Our target is the bacterial molybdopterin synthase sulfur carrier subunit: MITIKYFASLKSIAEKEEDSLDIENPISIDQLSDIISKTAPKMGAVIREKKVMISVNQEMASADTIIRDGDEVAFLPPFSGGSI

Our starting binder is a nanobody: QLQLVESGGGLVQAGGSMRLSCAASGSISDSLLGWHRQAPGKQRELVAAILDDVQIYDDSVKGRFTISRDNTKNTVYLQMNSLKVEDTAVYYCARKDLSGGDEYEYWGQGTQVTVSS

Computed backbone of the complex, before any changes:
Amino acid sequence: MITIKYFASLKSIAEKEEDSLDIENPISIDQLSDIISKTAPKMGAVIREKKVMISVNQEMASADTIIRDGDEVAFLPPFSGGSI
Amino acid sequence: QLQLVESGGGLVQAGGSMRLSCAASGSISDSLLGWHRQAPGKQRELVAAILDDVQIYDDSVKGRFTISRDNTKNTVYLQMNSLKVEDTAVYYCARKDLSGGDEYEYWGQGTQVTVSS
């Protein structure tokens, strides 16, 4: 089971603050996005469009990140980048 | 208008430690706070962020850097330990106000961190 937490405006997009997901095998971020899309399609879209910061066990996720049983996933609003 | 002022940068030997501070002119409660860095010739990248009690770190700094905040002083910190030459960059404090409907992002002017071998 993995724990999923949504922060700030992402709670409204996901229509929840926290969730749990049973997985039998490790999954990618894309696979997690597909699963989330089934109940929260807007949140799934946000993930695929890279409009969210994703942490797995407090480490920033990348395209190569693998999520395993027992992991804590957090979705946070992104920084839009910034000019100096 | 909200301002962010970084301090604490400078020259440090590899293996050393340094603490950056970022003082905000207003409340940082309910804000996404982060430290970014930009090395010469590279794109600016997120180093660490904090929202509520959740922290995230770039893989290259996890276990060495710690982000924290003191809401009573409206200050966010980056404790940097076991510094490497590759950590040399200009470090920027950033804040995203999450209470408004508009995009409110604030950035500091940056502080130079130079790690010599």
């Amino acid at each position: 089971m993995i724990t999923i937490k949504y922060f700030a405006s992402l709670k409204s997009i996901a229509e929840k603050e926290e969730d749990s997901l049973d997985i039998e095998n490790p999954i990618s971020i894309d696979q997690l996005s597909d699963i989330i899309s089934k109940t929260a399609p807007k949140m799934g879209a946000v993930i695929r469009e890279k409009k969210v910061m994703i942490s797995v066990n407090q480490e920033m996720a990348s395209a190569d990140t693998i999520i395993r049983d027992g992991d804590e996933v957090a979705f946070l609003p992104p920084f839009s980048g910034g000019s100096i | 208008q909200l301002q962010l002022v970084e301090s604490g940068g400078g020259l440090v030997q590899a293996g050393g430690s340094m603490r950056l501070s970022c003082a905000a002119s207003g409340s940082i409660s309910d804000s996404l706070l982060g430290w970014h860095r930009q090395a010469p010739g590279k794109q600016r990248e997120l180093v660490a962020a904090i929202l509520d009690d959740v922290q995230i770190y770039d893989d290259s700094v996890k276990g060495r850097f710690t982000i924290s905040r003191d809401n009573t002083k409206n200050t966010v910190y980056l404790q940097m330990n076991s510094l490497k030459v590759e950590d040399t960059a200009v470090y920027y404090c950033a804040r995203k106000d999450l209470s408004g409907g508009d995009e409110y992002e604030y950035w500091g002017q940056g502080t130079q961190v130079t790690v010599s071998s």

The site on the target includes strand residues Phe7, Met53, Ser55, Ala74 and Leu76, Lys11 on a helix, and two loop stretches, Asn57 to Met60 and Pro77 to Gly82. Numbering is sequential along each chain, with no antibody scheme. None of these binders has been made or tested, so every structure and outcome is a prediction. Each step starts from the best design so far, which we call the reference.

We begin with D52E and I56M in CDR2, where Asp52 rests on the target's Phe7 and Ile56 on its Met53 and Ser55. The pair is predicted to improve binding and becomes the reference. Both keep their contacts, and Met56 also reaches target Met60. A longer, flexible side chain may suit this methionine-rich patch, though either substitution could be responsible.

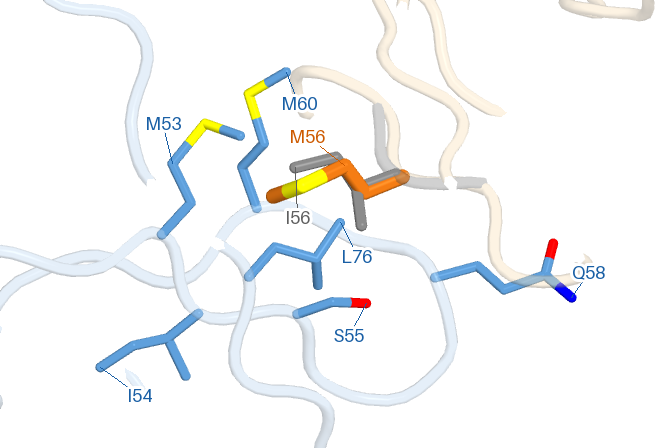
I56M is shown with the old side chain gray, the new orange, and target residues, including Met53, Ser55 and Met60, blue. Dashes in these pictures mark polar contacts in a single prediction; the discussion ignores those that don't recur across predictions.

Next come M56G and E105V. Met56 covers that patch, while Glu105 in CDR3 hydrogen-bonds to target Ser80, Gly81 and Gly82. The modelled interaction gets much weaker. The pose shifts, Gly56 makes scant contact and Val105 finds no steady partner, so we probably lose both a hydrophobic and a polar anchor.

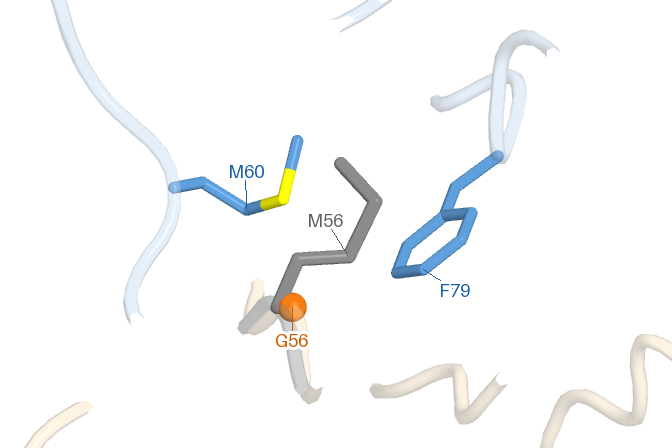
M56G appears by target Met60 and Phe79, with the old binder laid onto the new pose.

Now take G34Y and Y57R. Gly34 in CDR1 grazes target Phe79, and Tyr57 in CDR2 pairs its backbone with target Gln58 and Met60. The calculation strongly disfavors this step. Tyr34 meets Phe79 and Arg57 forms a salt bridge with target Glu59, but the backbone bond from 57 to Gln58 goes, and binder Leu32 leaves Phe79. Those losses may outweigh the gains.

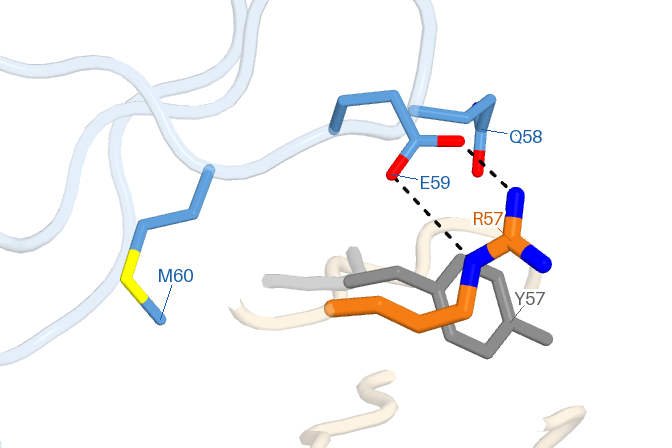
Y57R is shown with target Gln58, Glu59 and Met60.

L32I and A49E both face target Met53 and Phe79, which Leu32 in CDR1 lies against and Ala49 in CDR2 only brushes. They are predicted to impair binding severely. No reliable pose emerges, so contacts cannot tell us why, although a charge beside hydrophobic residues is a plausible cost.

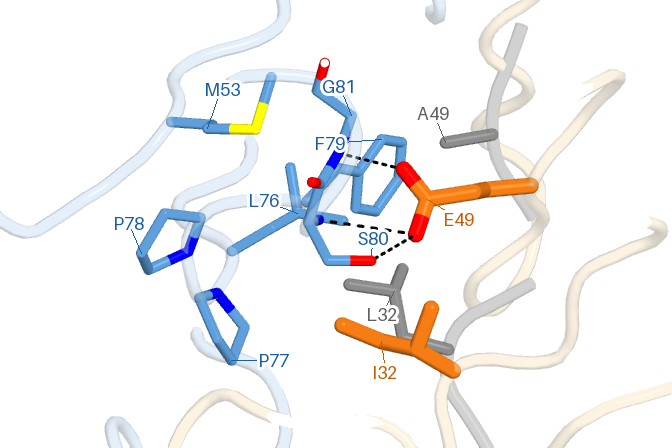
L32I and A49E appear near target Met53 and Phe79.

What about L51V alone? Leu51 in CDR2 sits against target Phe7 and Leu76. The substitution is predicted to destabilize the complex. Valine touches both, and binder Glu52 even gains a salt bridge to target Lys11, but the shorter side chain probably fills the space less well.

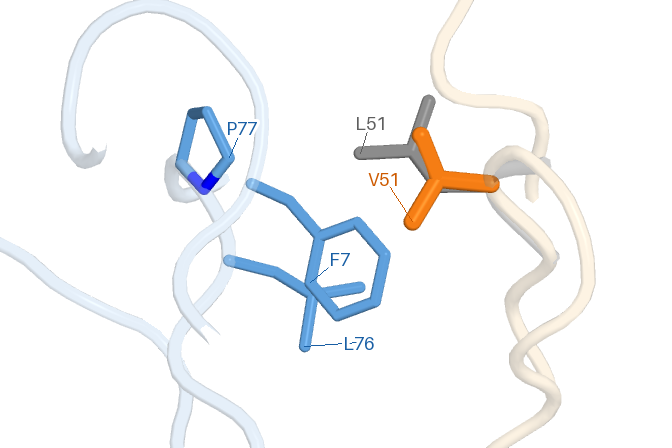
L51V is shown beside target Phe7, Leu76 and Pro77.

We turn to L33I and E105D. Leu33 in CDR1 hardly meets target Phe79, while Glu105 holds the loop just beyond it. Here the modelled interaction weakens. Ile33 stays peripheral, and Asp105 bonds to target Ser80 but no longer to Gly81 or Gly82, perhaps for lack of reach.

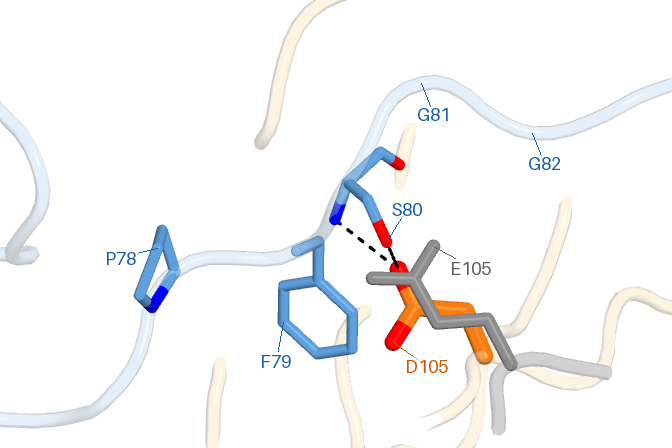
E105D faces the target loop from Pro78 to Gly82.

The next step pairs L51I with L98F. Leu51 contacts target Phe7 and Leu76, and Leu98 in CDR3 contacts target Ala8 and Pro77. The calculation favors the pair, and we carry both forward. Their partners are unchanged, while Glu52 gains the salt bridge to target Lys11. A better fit, perhaps of the aromatic ring against proline, could explain it, but we cannot separate the two effects.

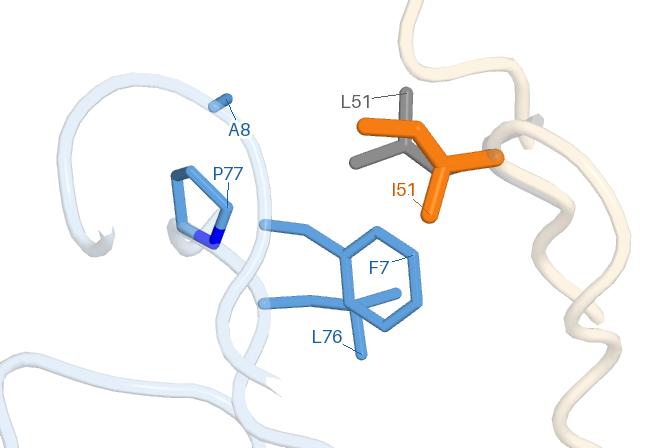
L51I is drawn with target Phe7, Ala8, Leu76 and Pro77.

From there we try A49S and I51L. Ala49 skims target Met53 and Phe79, and Ile51 leans on target Phe7 and Leu76. Predicted binding falls sharply. Local contacts look the same and explain little, though the bridge to target Lys11 disappears and binder Lys62 changes partners. Since leucine served in earlier references, we might suspect the polar serine, without proof.

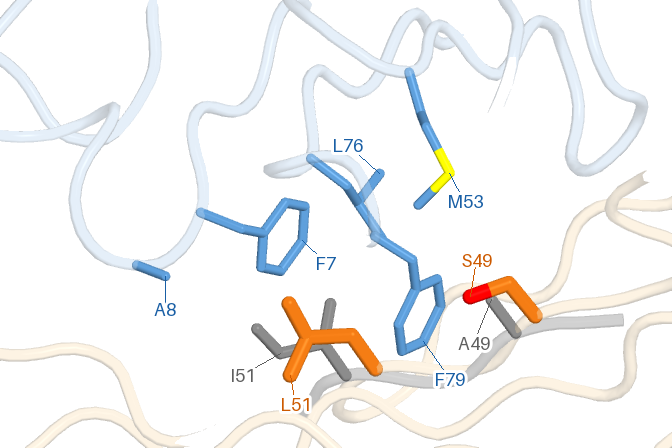
I51L and A49S appear with target Phe7, Met53, Leu76 and Phe79.

Consider G34D and A49N, which replace two small binder residues at the edge of target Phe79. The complex is predicted to be greatly destabilized. Asp34 now contacts the ring, while framework residues His36 and Leu46 lose it, and Asn49 touches little. Polar groups seem to intrude on a hydrophobic seat.

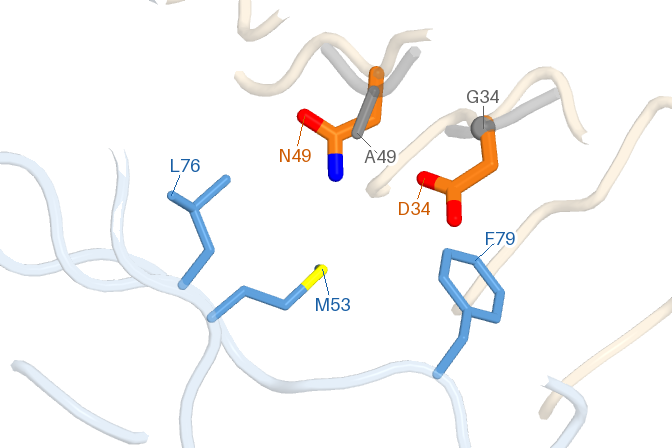
A49N and G34D are shown with target Met53, Leu76 and Phe79.

In CDR1 we try L32W and L33Q, where Leu32 presses on target Met53 and Phe79 and Leu33 scarcely reaches the latter. This is heavily disfavored by the calculation. There is no trustworthy pose to interpret; tryptophan may be too bulky, or glutamine may unsettle the nanobody itself.

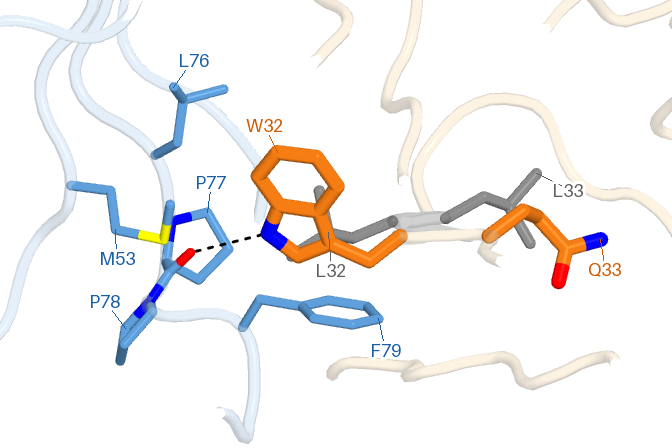
L32W and L33Q appear near target Met53, Pro77 and Phe79.

Back in CDR2, we combine V54L and M56Y. Val54 touches target Phe7, and Met56 spans target Met53, Ser55 and Met60. The modelled interaction becomes far weaker. Yet Leu54 adds target Ala74 and Leu76, and Tyr56 also adds Leu76, while binder Lys62 loses target Gln58. The contacts offer no clear explanation, though crowding is possible.

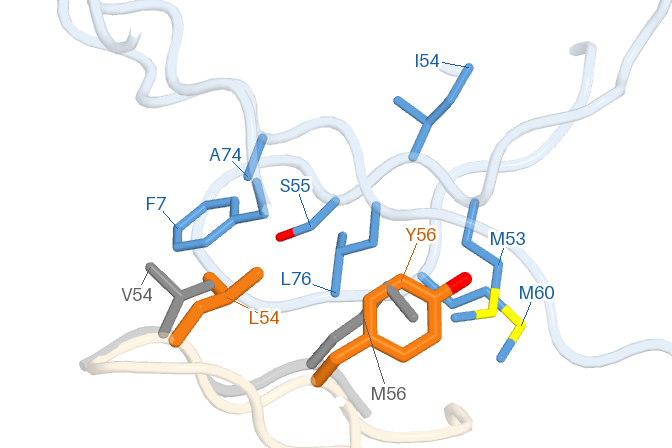
M56Y and V54L are drawn with target Phe7, Met53, Met60 and Leu76.

Then come I51V and Y57F, with Ile51 on target Phe7 and Leu76 and Tyr57 backbone-bonded to target Gln58 and Met60. This step is predicted to impair binding. Those contacts survive, but binder Glu105 and Trp107 lose contacts with the target's glycines near the chain end. Valine may again be too short, although the missing hydroxyl could also matter.

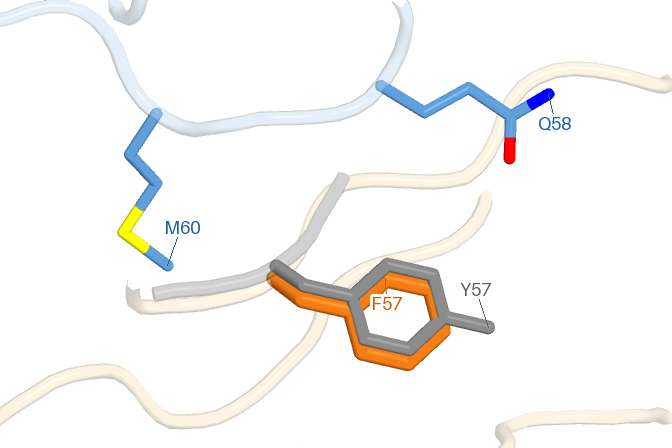
Y57F is shown beside target Gln58 and Met60.

Now we take V54L by itself, changing the valine that touches target Phe7. It is predicted to stabilize the complex and joins the reference. Leu54 extends to target Ala74 and Leu76, probably covering more hydrophobic surface, and binder Lys62 gains a salt bridge to target Glu59. This points to M56Y as the liability in the earlier pair, at least alongside Leu54.

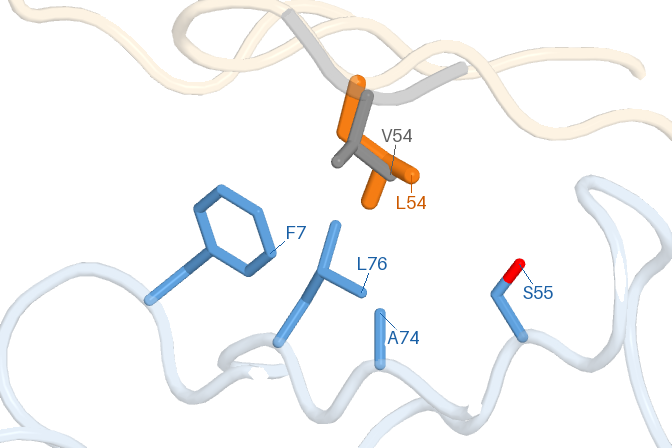
V54L appears with target Phe7, Ser55, Ala74 and Leu76.

Our next substitutions are G34T and, in CDR3, R95L; both old residues lie at the fringe of target Phe79. The calculation disfavors them. Leu95 remains marginal, while Thr34 meets the ring. Binder Lys96 and Trp107 also gain Phe79 as Leu46 loses it, suggesting a less suitable seating.

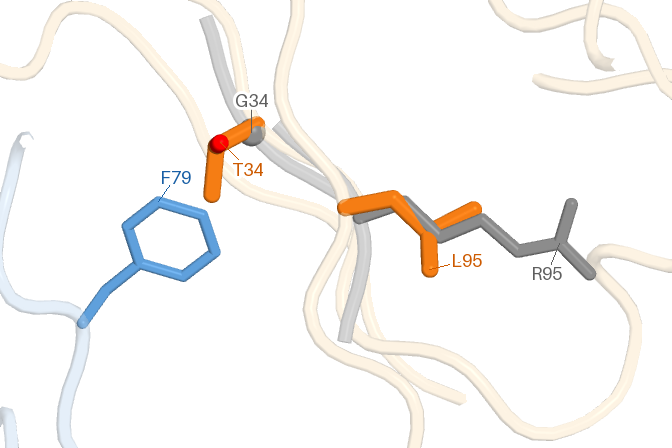
G34T and R95L are drawn with target Phe79.

With G34S and Y57N, we alter the glycine near target Phe79 and the tyrosine paired with target Gln58 and Met60. Modelled binding weakens. Asn57 preserves the backbone bonds, but Ser34 contacts Phe79 and binder Leu46 again loses it. Even a small side chain may disturb the ring, though removing the tyrosine could contribute.

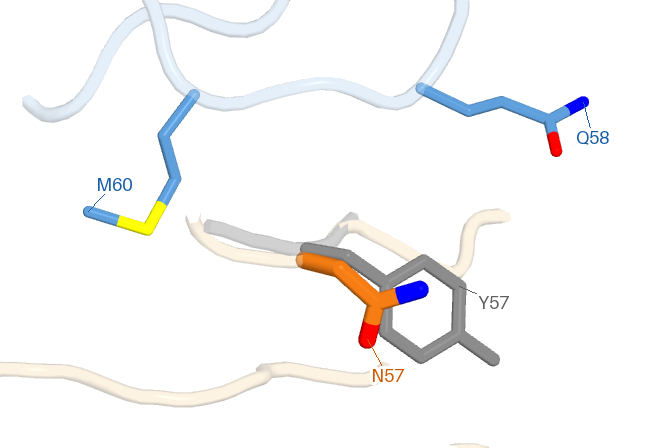
Y57N is shown with target Gln58 and Met60.

G34W changes only that glycine, with its faint contact to target Phe79. The substitution is predicted to impair binding. Trp34 lies against the ring, but binder His36 loses it, and Leu46 and Met56 lose target Met53. Every replacement at 34 costs a neighbor its Phe79 contact, so glycine probably helps by leaving room.

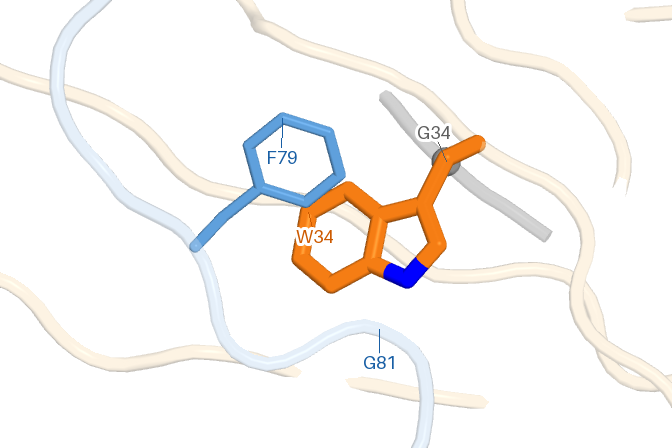
G34W appears beside target Phe79 and Gly81.

Next are E52W and E105T. Glu52 touches target Phe7 and pairs with Lys11, while Glu105 bonds to the side chain and backbone of target Ser80. The predicted loss of binding is large. Trp52 keeps Phe7 without the salt bridge, and Thr105 trades Ser80 for a backbone bond to target Phe79. Both lost polar interactions may count.

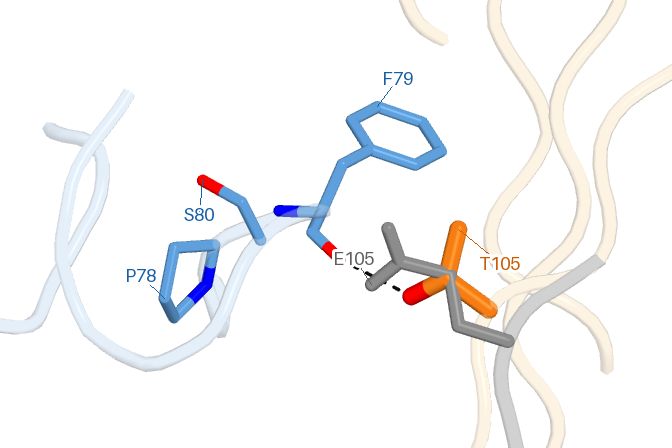
E105T is drawn with target Pro78, Phe79 and Ser80.

L32Y replaces the leucine resting on target Met53 and Phe79. The complex is predicted to be less stable. Tyr32 keeps Phe79, reaches target Leu76 and hydrogen-bonds to the Pro77 backbone, but gives up Met53, while binder Leu54 loses target Ala74. The new bond apparently does not repay the lost packing.

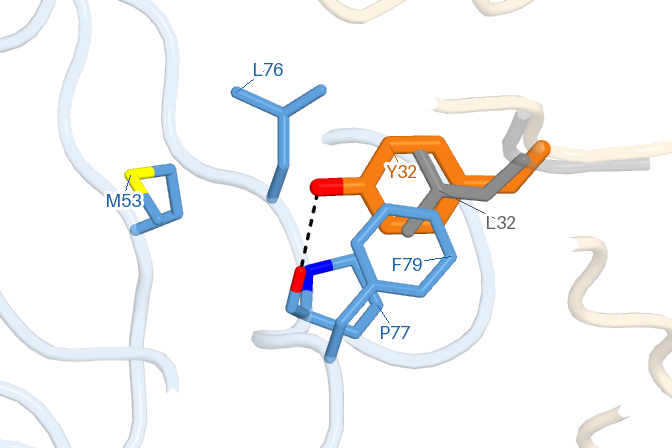
L32Y is shown with target Met53, Leu76, Pro77 and Phe79.

Now consider I51W and D58Y in CDR2, where Ile51 contacts target Phe7 and Leu76 and Asp58 contacts target Met60. The calculation strongly disfavors the combination. Tyr58 retains Met60 and Trp51 adds target Ala8, but binder Glu52 loses both Phe7 and Lys11. The large ring may push its neighbor aside, though neither substitution is tried alone.

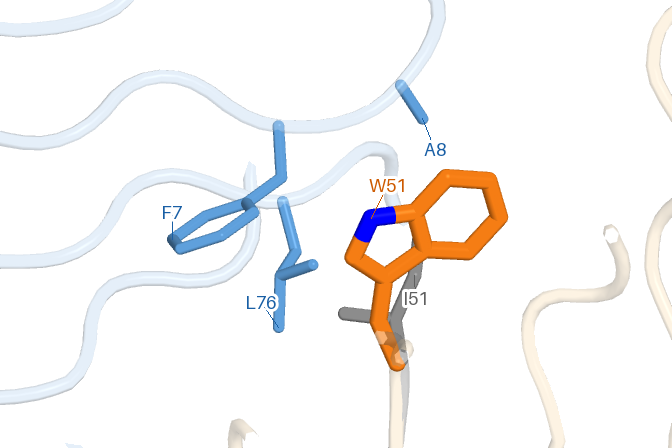
I51W appears with target Phe7, Ala8 and Leu76.

The best design overall, predicted to bind far better than the start and with a confidently modelled interface, carries L51I, D52E, V54L, I56M and L98F: QLQLVESGGGLVQAGGSMRLSCAASGSISDSLLGWHRQAPGKQRELVAAIIEDLQMYDDSVKGRFTISRDNTKNTVYLQMNSLKVEDTAVYYCARKDFSGGDEYEYWGQGTQVTVSS

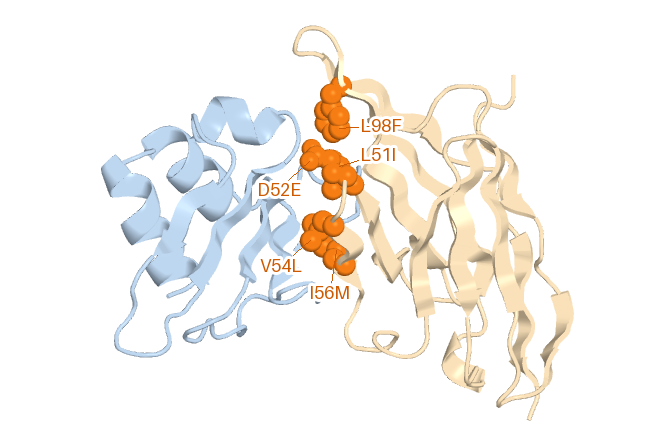
The whole final complex shows the target in pale blue, the binder in pale orange, and side chains that differ from the start as orange spheres.

So what does this target want? The predictions favor medium-sized hydrophobic side chains in CDR2: Ile51 and Leu54 over target Phe7 and Leu76, and flexible Met56 against target Met53 and Met60. Phe98 fits over target Ala8 and Pro77. Around target Phe79, they favor a seat of binder Leu32, His36 and Leu46, with Gly34 and Ala49 kept small.

The favored polar contacts come from Glu105 reaching target Ser80, Glu52 and Lys62 pairing with target Lys11 and Glu59, and the backbone of Tyr57 bonding to target Gln58 and Met60. The predictions argue against filling position 34, shortening 51 to valine, or putting tyrosine at 32 or 56. Less directly, through paired substitutions, they discourage polar residues at 49, tryptophan at 51 and shorter side chains at 105. Extra contact seems to help most when the existing contacts stay in place.